# Designing a minibinder against a rhodanese-like domain

The chemical problem at this site is one of mixed charge and few large hydrophobic groups. Arginines lie close to acidic residues, so a charged side chain can meet a partner and a rival together, while glycine-rich loops offer mostly backbone. The target was a rhodanese-like domain-containing protein from the FCB group, possibly one domain of a longer chain.

Target sequence: MVSYQNLSPTEAKELLEGDAGAVYIDVRSIPEYEGGHPAGAFNIPIMQRHAAGMVPNLDFVQVVQAHFAADAKLLVGCQSGARSMRACEALVAAGFTDVANVTAGFGGSRTERGWLDLGFPVESGAGDDKGYAALSGDSGA

Starting 80-residue minibinder: QNFGDPSELRSPIEFERALHRAYHVWRVNLATERGIRAARYLLRVLNDPRLRPLIPFISESEERYEFMKERAEEYLRELQ

The two are predicted to dock like this:
Amino acid sequence: MVSYQNLSPTEAKELLEGDAGAVYIDVRSIPEYEGGHPAGAFNIPIMQRHAAGMVPNLDFVQVVQAHFAADAKLLVGCQSGARSMRACEALVAAGFTDVANVTAGFGGSRTERGWLDLGFPVESGAGDDKGYAALSGDSGA
Amino acid sequence: QNFGDPSELRSPIEFERALHRAYHVWRVNLATERGIRAARYLLRVLNDPRLRPLIPFISESEERYEFMKERAEEYLRELQ
């Protein structure tokens, strides 16, 4: 079985700039993504809001599969690297072969500066085609 | 831009959106009045007693919010 790699935000940015086939999947919530995210990132939340609290997004793997080939280079990020590690585990288990966790994520951790603090390119809002509503075919996910 | 009054926030999604927007604005505007206002707003929301019961319905952990709070407090302290 393949495992996922860990890349710093700097390594992730360099890959995205140098490899047109590489994509950043932001697994944070829709409000987090809309408030600011790595430029060009797609939003596919690993968790969703439910009456009993935040729960796993049962469509997560299916939505990734609908948009990206199993051998696509997927850079997976959240706020600090923890949620995206669980997302990477799920993708590897589903047969994705080129998955990397972006350590420190967008917002940083106690030990590592994230995408935002490093001054890397950011966008906000969902735009027309990279937000979860567009990717899932659902206006409210 | 202006952030409004935290008392206007009602739902978990409104709190989550406000926290992340303020954090983002602050971190990209560190040396400016806009960044200072964002950091102050962020702390007001983080210290709002209504937030703690909402954390299970927001995508971030209590640990993450304590991290954001500590950073913002340190930032404002160092400006004095």

All structures and binding outcomes here were computed, and none has been tested by experiment.

In the starting model, binder helix 1 ran from the target's Arg49 past Glu32 to Leu116. Helix 3 met the target's Arg49 to Met54 segment, and helix 4 lay along its Gly107 to Arg110 loop. Each variant was made from, and compared with, the best design so far, called the reference.

## 1. Pro12 to Gln and Phe67 to Glu

Changing Pro12 to Gln in helix 1 and Phe67 to Glu in helix 4 greatly reduced predicted binding. The variant could not be placed reliably on the target, and both changes were dropped. Pro12 had only grazed the target's Arg49, whereas Phe67 had rested on its Gly108, Ser109 and Arg110. Replacing that ring with a carboxylate seemed the likelier cause, though neither change was tried alone.

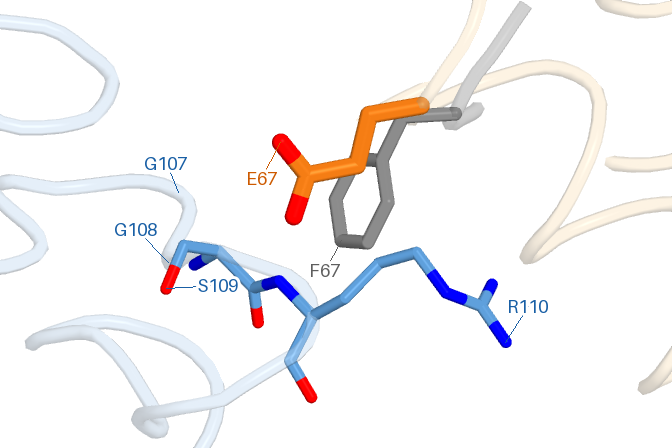
Phe67 to Glu beside target Gly107 to Arg110, with the old side chain gray, the new one orange and target residues blue. Here and below, any dashes link polar atoms that lie close in one sampled model; only those that persist from model to model count as bonds in the text.

## 2. Arg27 to Met and Glu63 to Ala

With Arg27 changed to Met in helix 1 and Glu63 to Ala in helix 4, the direction of predicted binding was sharply downward. No dependable pose emerged, and the reference stood. Arg27 had lain against the target's Leu116 and formed a salt bridge with Asp117, while Glu63 had only brushed its Arg110. Methionine cannot make that bridge, a plausible cost that could not be separated from the second change.

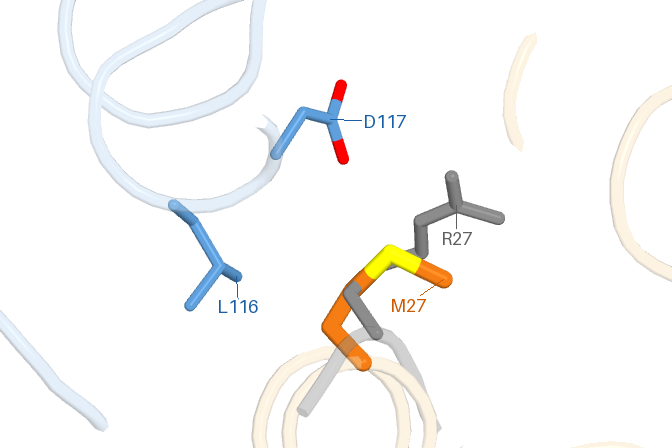
Arg27 to Met, with target Leu116 and Asp117.

## 3. His20 to Tyr

For binding, His20 to Tyr in helix 1 was predicted to be a large improvement, and it became the reference. Histidine had leaned on the target's Glu32 and hydrogen-bonded to Gln79; tyrosine kept only the Glu32 contact. Binder Arg17 gained contact with the target's Pro31, His24 traded the target's Leu116 for Val122, and Phe67 left its Gly108. The larger ring may have seated the helix better, but the contacts did not fully explain the gain.

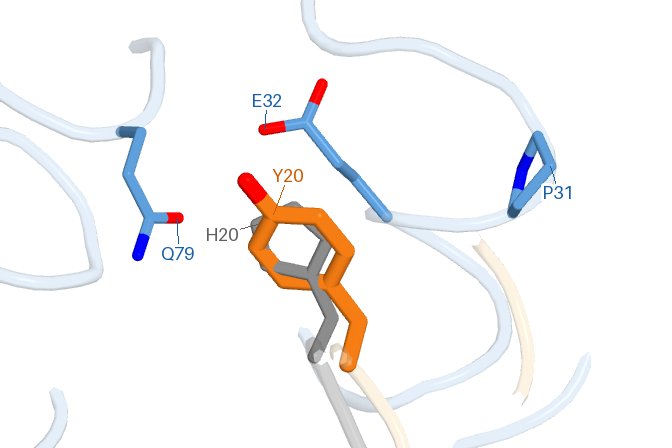
His20 to Tyr, with target Pro31, Glu32 and Gln79.

## 4. Ile58 to Leu

Changing Ile58 to Leu in helix 3 reduced predicted binding and was not kept. Both residues only skimmed the target's Arg49 and Met54. Elsewhere, binder Ser59 gained hydrogen bonds to the target's Ser29 and Glu32, while Glu60 lost close packing with its Arg83. Moving the side chain's branch point may have altered the binder's own packing, but no clear cause showed at the interface.

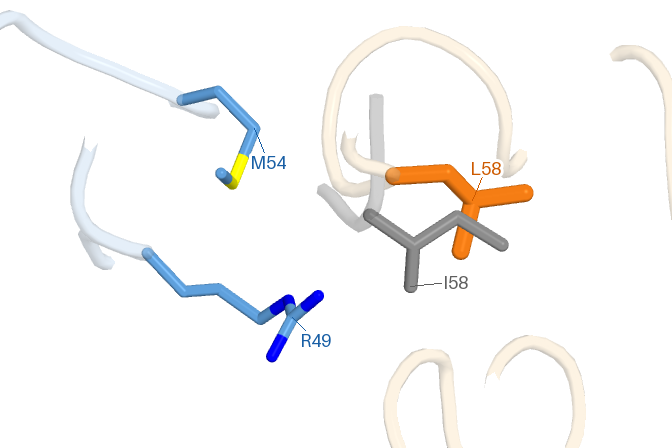
Ile58 to Leu, with target Arg49 and Met54.

## 5. Phe67 to Trp

For Phe67 to Trp in helix 4, the computed trend in binding was steeply downward, so Phe stayed. Phenylalanine had covered the target's Ser109 and Arg110, and tryptophan also reached Gly108. However, binder Glu60 lost its packing against the target's Arg83 and came near the like-charged Glu32. The penalty may have arisen from this rearrangement more than from the ring's own contacts.

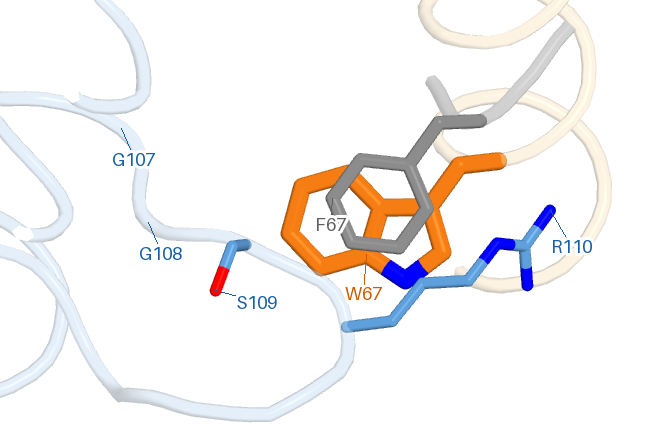
Phe67 to Trp, with target Gly107, Gly108, Ser109 and Arg110.

## 6. Phe57 to Ser and Glu63 to Ala

The variant with Phe57 changed to Ser in helix 3 and Glu63 to Ala in helix 4 was severely impaired in predicted binding and was discarded. Phe57 had rested on the target's Ala52 and Gly53, its backbone hydrogen-bonded to Arg49. In this reference, Glu63 had formed a salt bridge with the target's Arg110. Neither replacement held a lasting contact, and binder Pro56 lost its backbone hydrogen bond to the target's Met54. The ring may have supported that backbone pairing, but either change could have caused the decline.

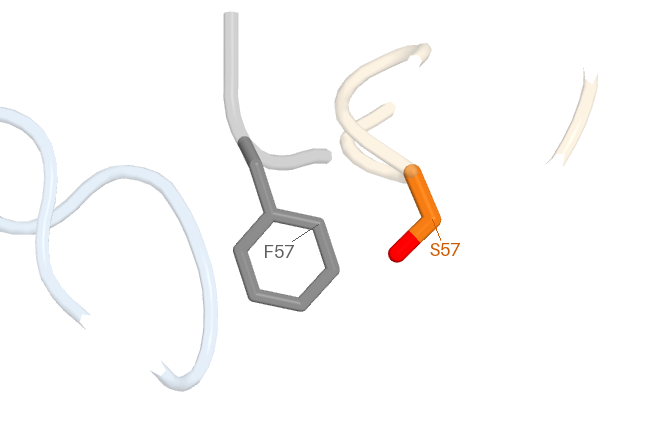
Phe57 to Ser, with the old binder laid onto the new pose and no target residue near enough to draw.

## 7. Glu16 to Ile and Phe67 to His

Changing Glu16 to Ile in helix 1 and Phe67 to His in helix 4 greatly weakened predicted binding. The complex had no trustworthy arrangement, and neither change was retained. Glu16 had touched the target's Pro31, hydrogen-bonded to Ser29 and formed a salt bridge with Arg49. Isoleucine can make neither polar interaction, and histidine offered the target's Ser109 and Arg110 a smaller, more polar ring. Both may have contributed.

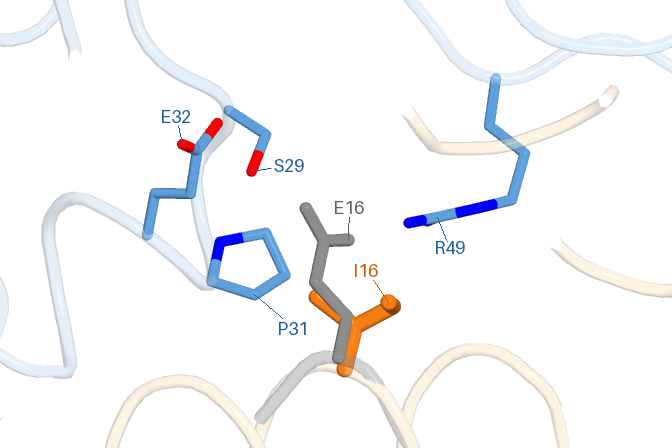
Glu16 to Ile, laid onto the earlier design's pose, with target Ser29, Pro31, Glu32 and Arg49.

## 8. Glu16 to Arg

With Glu16 to Arg as the only change, predicted binding fell sharply, and the reference was unchanged. Again no reliable pose was found. Glutamate had sat near the target's Glu32, so a positive charge might have looked attractive, but it would also face the target's Arg49. The result suggested that pairing with Arg49 and accepting a hydrogen bond from Ser29 outweighed the nearby repulsion.

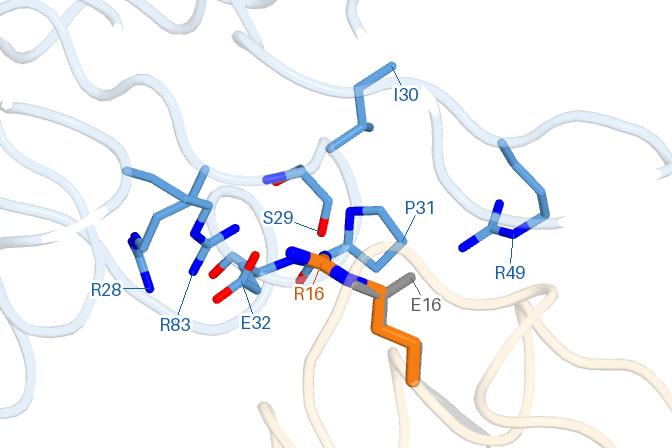
Glu16 to Arg, laid onto the earlier design's pose, with target residues including Ser29, Glu32 and Arg49.

## 9. Tyr20 to Arg and Glu60 to Tyr

Changing Tyr20 to Arg in helix 1 and Glu60 to Tyr in the loop before helix 4 left modelled binding badly impaired. The binder's placement became uncertain, and the pair was dropped. Tyr20 had lain against the target's Glu32, and Glu60 had formed a salt bridge with its Arg83. The variant gave up both that ring and that acid, so the loss could not be assigned to one.

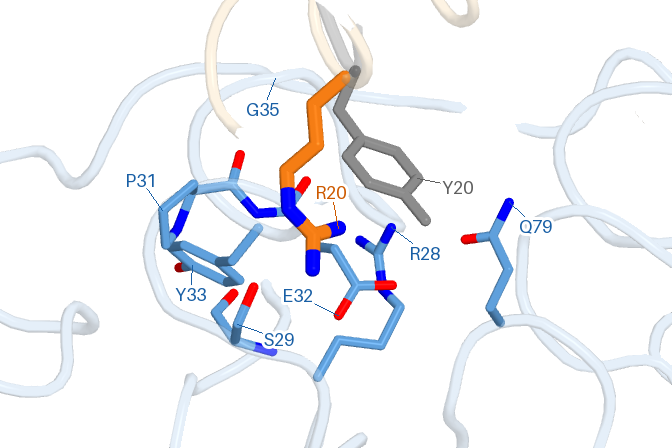
Tyr20 to Arg, laid onto the earlier design's pose, with target residues including Pro31, Glu32 and Gln79.

## 10. His24 to Thr and Arg64 to Glu

Changing His24 to Thr in helix 1 and Arg64 to Glu in helix 4 improved predicted binding, and both joined Tyr20 in the reference. Threonine preserved histidine's hydrogen bond to the backbone of the target's Gly35 and its contacts with Gly35 and Gly36, but lost Val122. Arg64 had touched the target's Gln79, close to the like-charged Arg83. Glutamate kept the Gln79 contact and formed a salt bridge with Arg83, despite lying near the target's Glu32.

Binder Glu60 switched from the target's Arg83 to Arg86, while Tyr20 reached the target's Gln79 and Phe67 regained its Gly108. Turning repulsion into attraction was a plausible source of the gain, but neither change was isolated.

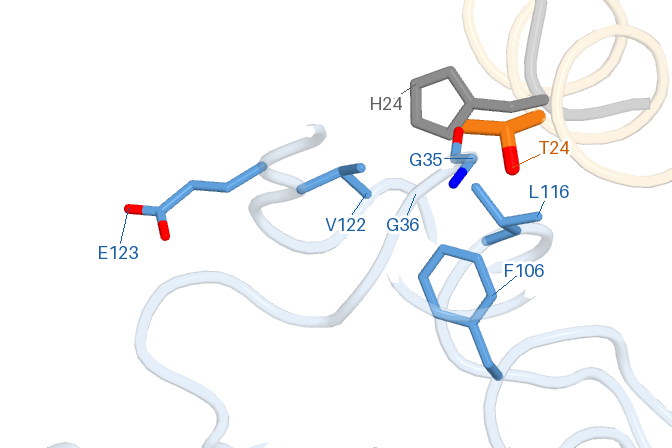
His24 to Thr, with target residues including Gly35, Gly36, Leu116 and Val122.

## 11. Phe67 to Trp

When Phe67 to Trp was tried on the new reference, predicted binding moved in neither direction, and Phe was retained. Both rings covered the target's Gly108, Ser109 and Arg110. Binder Glu64 lost its bridge to the target's Arg83, and Arg71 its hydrogen bond to the target's Gly107 backbone, without evident cost. The contrast with variant 5 suggested that tolerance of the larger ring depended on the surrounding residues.

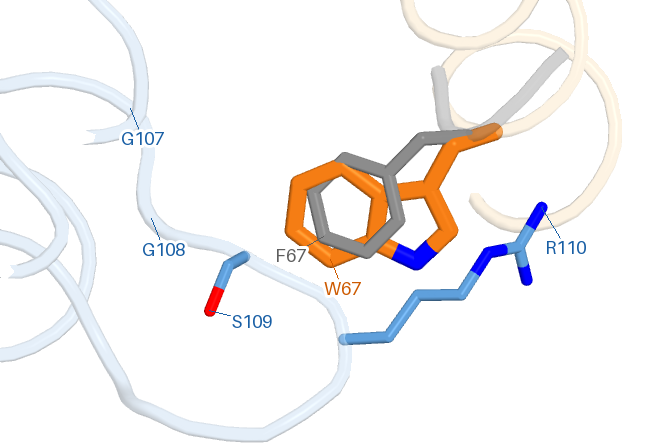
Phe67 to Trp, with the target residues from Gly107 to Arg110.

## 12. Val28 to Thr

Val28 to Thr in helix 1 left predicted binding essentially unchanged and was not adopted. Both side chains made only glancing contact with the target's Leu116. Threonine resembles valine in shape, and its hydroxyl apparently mattered little at the rim of the interface.

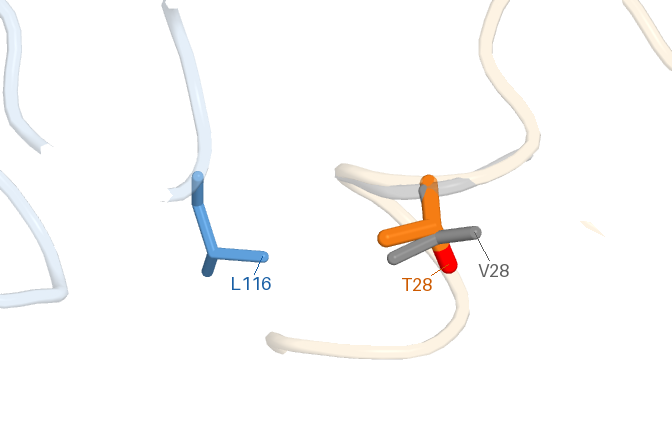
Val28 to Thr, with target Leu116.

## 13. Ile36 to Arg

Changing Ile36 to Arg in helix 2 did essentially nothing to predicted binding, and the reference stood. Neither residue held a persistent contact with the target, which probably explained why such a large change in chemistry had so little effect.

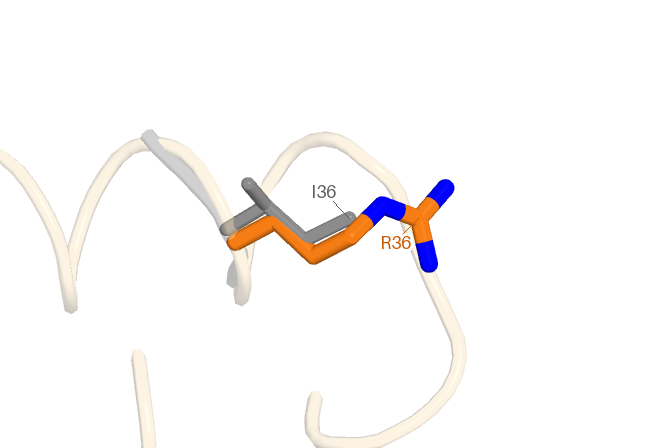
Ile36 to Arg, with no target residue close enough to draw.

## 14. Phe67 to Ile

For Phe67 to Ile in helix 4, the predicted direction of binding was downward, and the change was dropped. Isoleucine still touched the target's Arg110 but lost Gly108 and Ser109. A new hydrogen bond from binder Arg71 to the target's Ser109 backbone did not compensate. A flat ring probably covers this exposed backbone better than a branched aliphatic group.

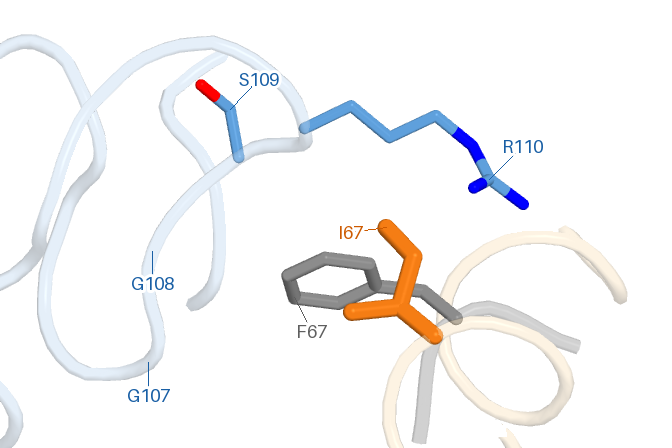
Phe67 to Ile, with target Gly107, Gly108, Ser109 and Arg110.

## 15. Glu66 to Asn

The Glu66 to Asn variant, in helix 4, was about level in modelled binding and was not carried forward. Either residue only brushed the target's Arg110. Binder Glu63 and Glu70 already formed salt bridges with that arginine, so this extra charge was probably dispensable.

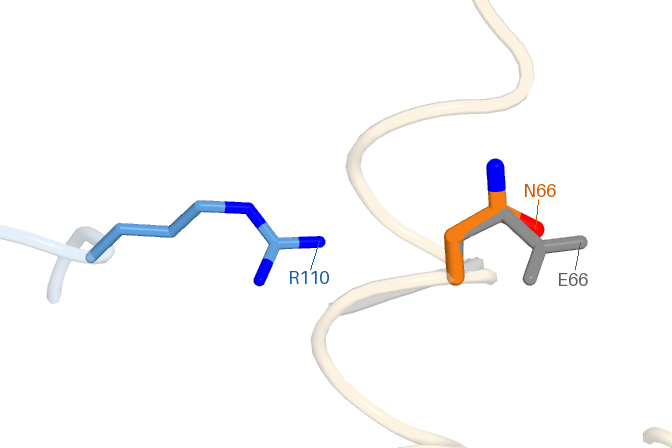
Glu66 to Asn, with target Arg110.

## 16. Glu60 to Asp and Arg71 to Trp

Changing Glu60 to Asp in the loop and Arg71 to Trp in helix 4 greatly reduced predicted binding, and neither was kept. The shorter acid held the salt bridge to the target's Arg86 but lost contact with Met47. Tryptophan merely lay against the target's Asp117, whereas arginine had formed a salt bridge with it and hydrogen-bonded to the Gly107 backbone. Binder Tyr20 also lost the target's Gln79, and Phe67 its Gly108. Reduced reach and lost charge were both plausible causes.

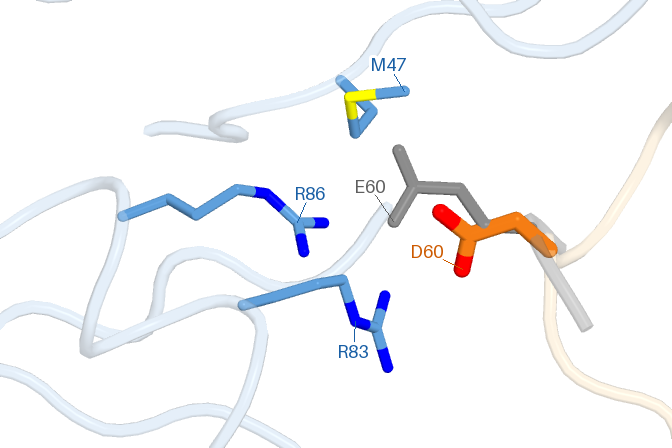
Glu60 to Asp, with target Met47, Arg83 and Arg86.

## 17. Arg27 to Val

With Arg27 changed to Val in helix 1, the computed direction of binding was downward, so Arg stayed. Valine kept the contact with the target's Leu116 but lost the salt bridge to Asp117. This single change suggested that hydrophobic contact alone was insufficient here, consistent with the methionine in variant 2.

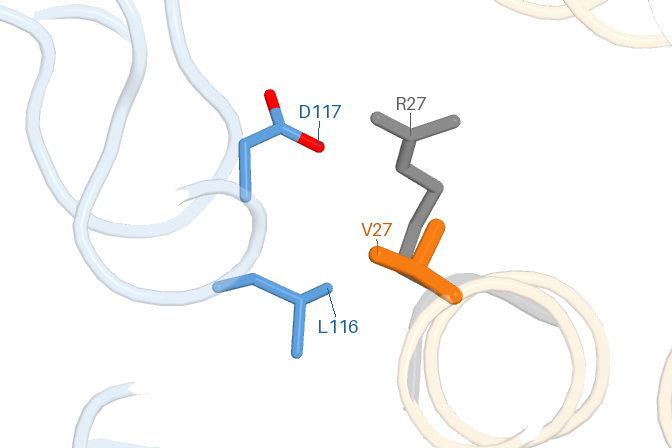
Arg27 to Val, with target Leu116 and Asp117.

## The resulting design and what the site favors

The best design was variant 10, carrying His20 to Tyr, His24 to Thr and Arg64 to Glu. Its interface was modelled with confidence, and its predicted binding was far better than the starting design's.

Final sequence: QNFGDPSELRSPIEFERALYRAYTVWRVNLATERGIRAARYLLRVLNDPRLRPLIPFISESEEEYEFMKERAEEYLRELQ

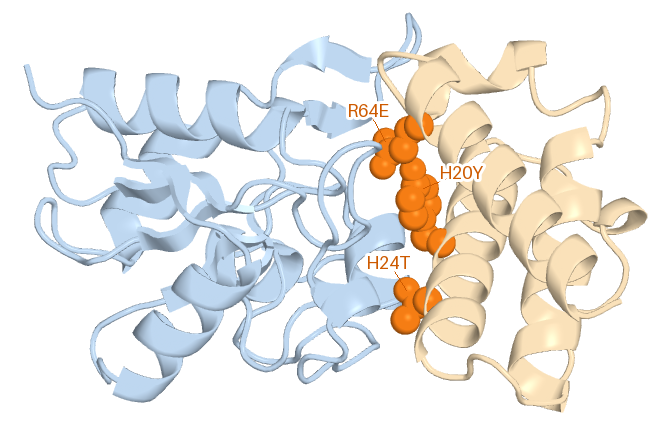
The final complex, with the target pale blue, the binder pale orange and side chains that differ from the start as orange spheres.

Single changes gave the clearest guidance. The predictions favored an acid at binder position 16 facing the target's Arg49 and Ser29, tyrosine at 20 against its Glu32 and Gln79, and arginine at 27 spanning its Leu116 and Asp117. They also favored an aromatic ring at 67 over the target's glycine-rich loop, with phenylalanine more dependable than tryptophan, and isoleucine over leucine at 58.

Paired changes gave weaker support for threonine at 24 beside the target's Gly35, phenylalanine at 57 on its Ala52 and Gly53, and arginine at 71 facing its Asp117. The same held for glutamates at 60, 63 and 64, opposite the target's Arg86, Arg110 and Arg83 respectively. Binder positions 28, 36 and 66 tolerated the substitutions tried.

Overall, the predictions favored rings laid over exposed backbone and charges matched to a specific partner. They argued against placing a positive charge opposite the target's Arg49, replacing the arginines facing its Asp117 with neutral residues, or removing the rings that covered its loops.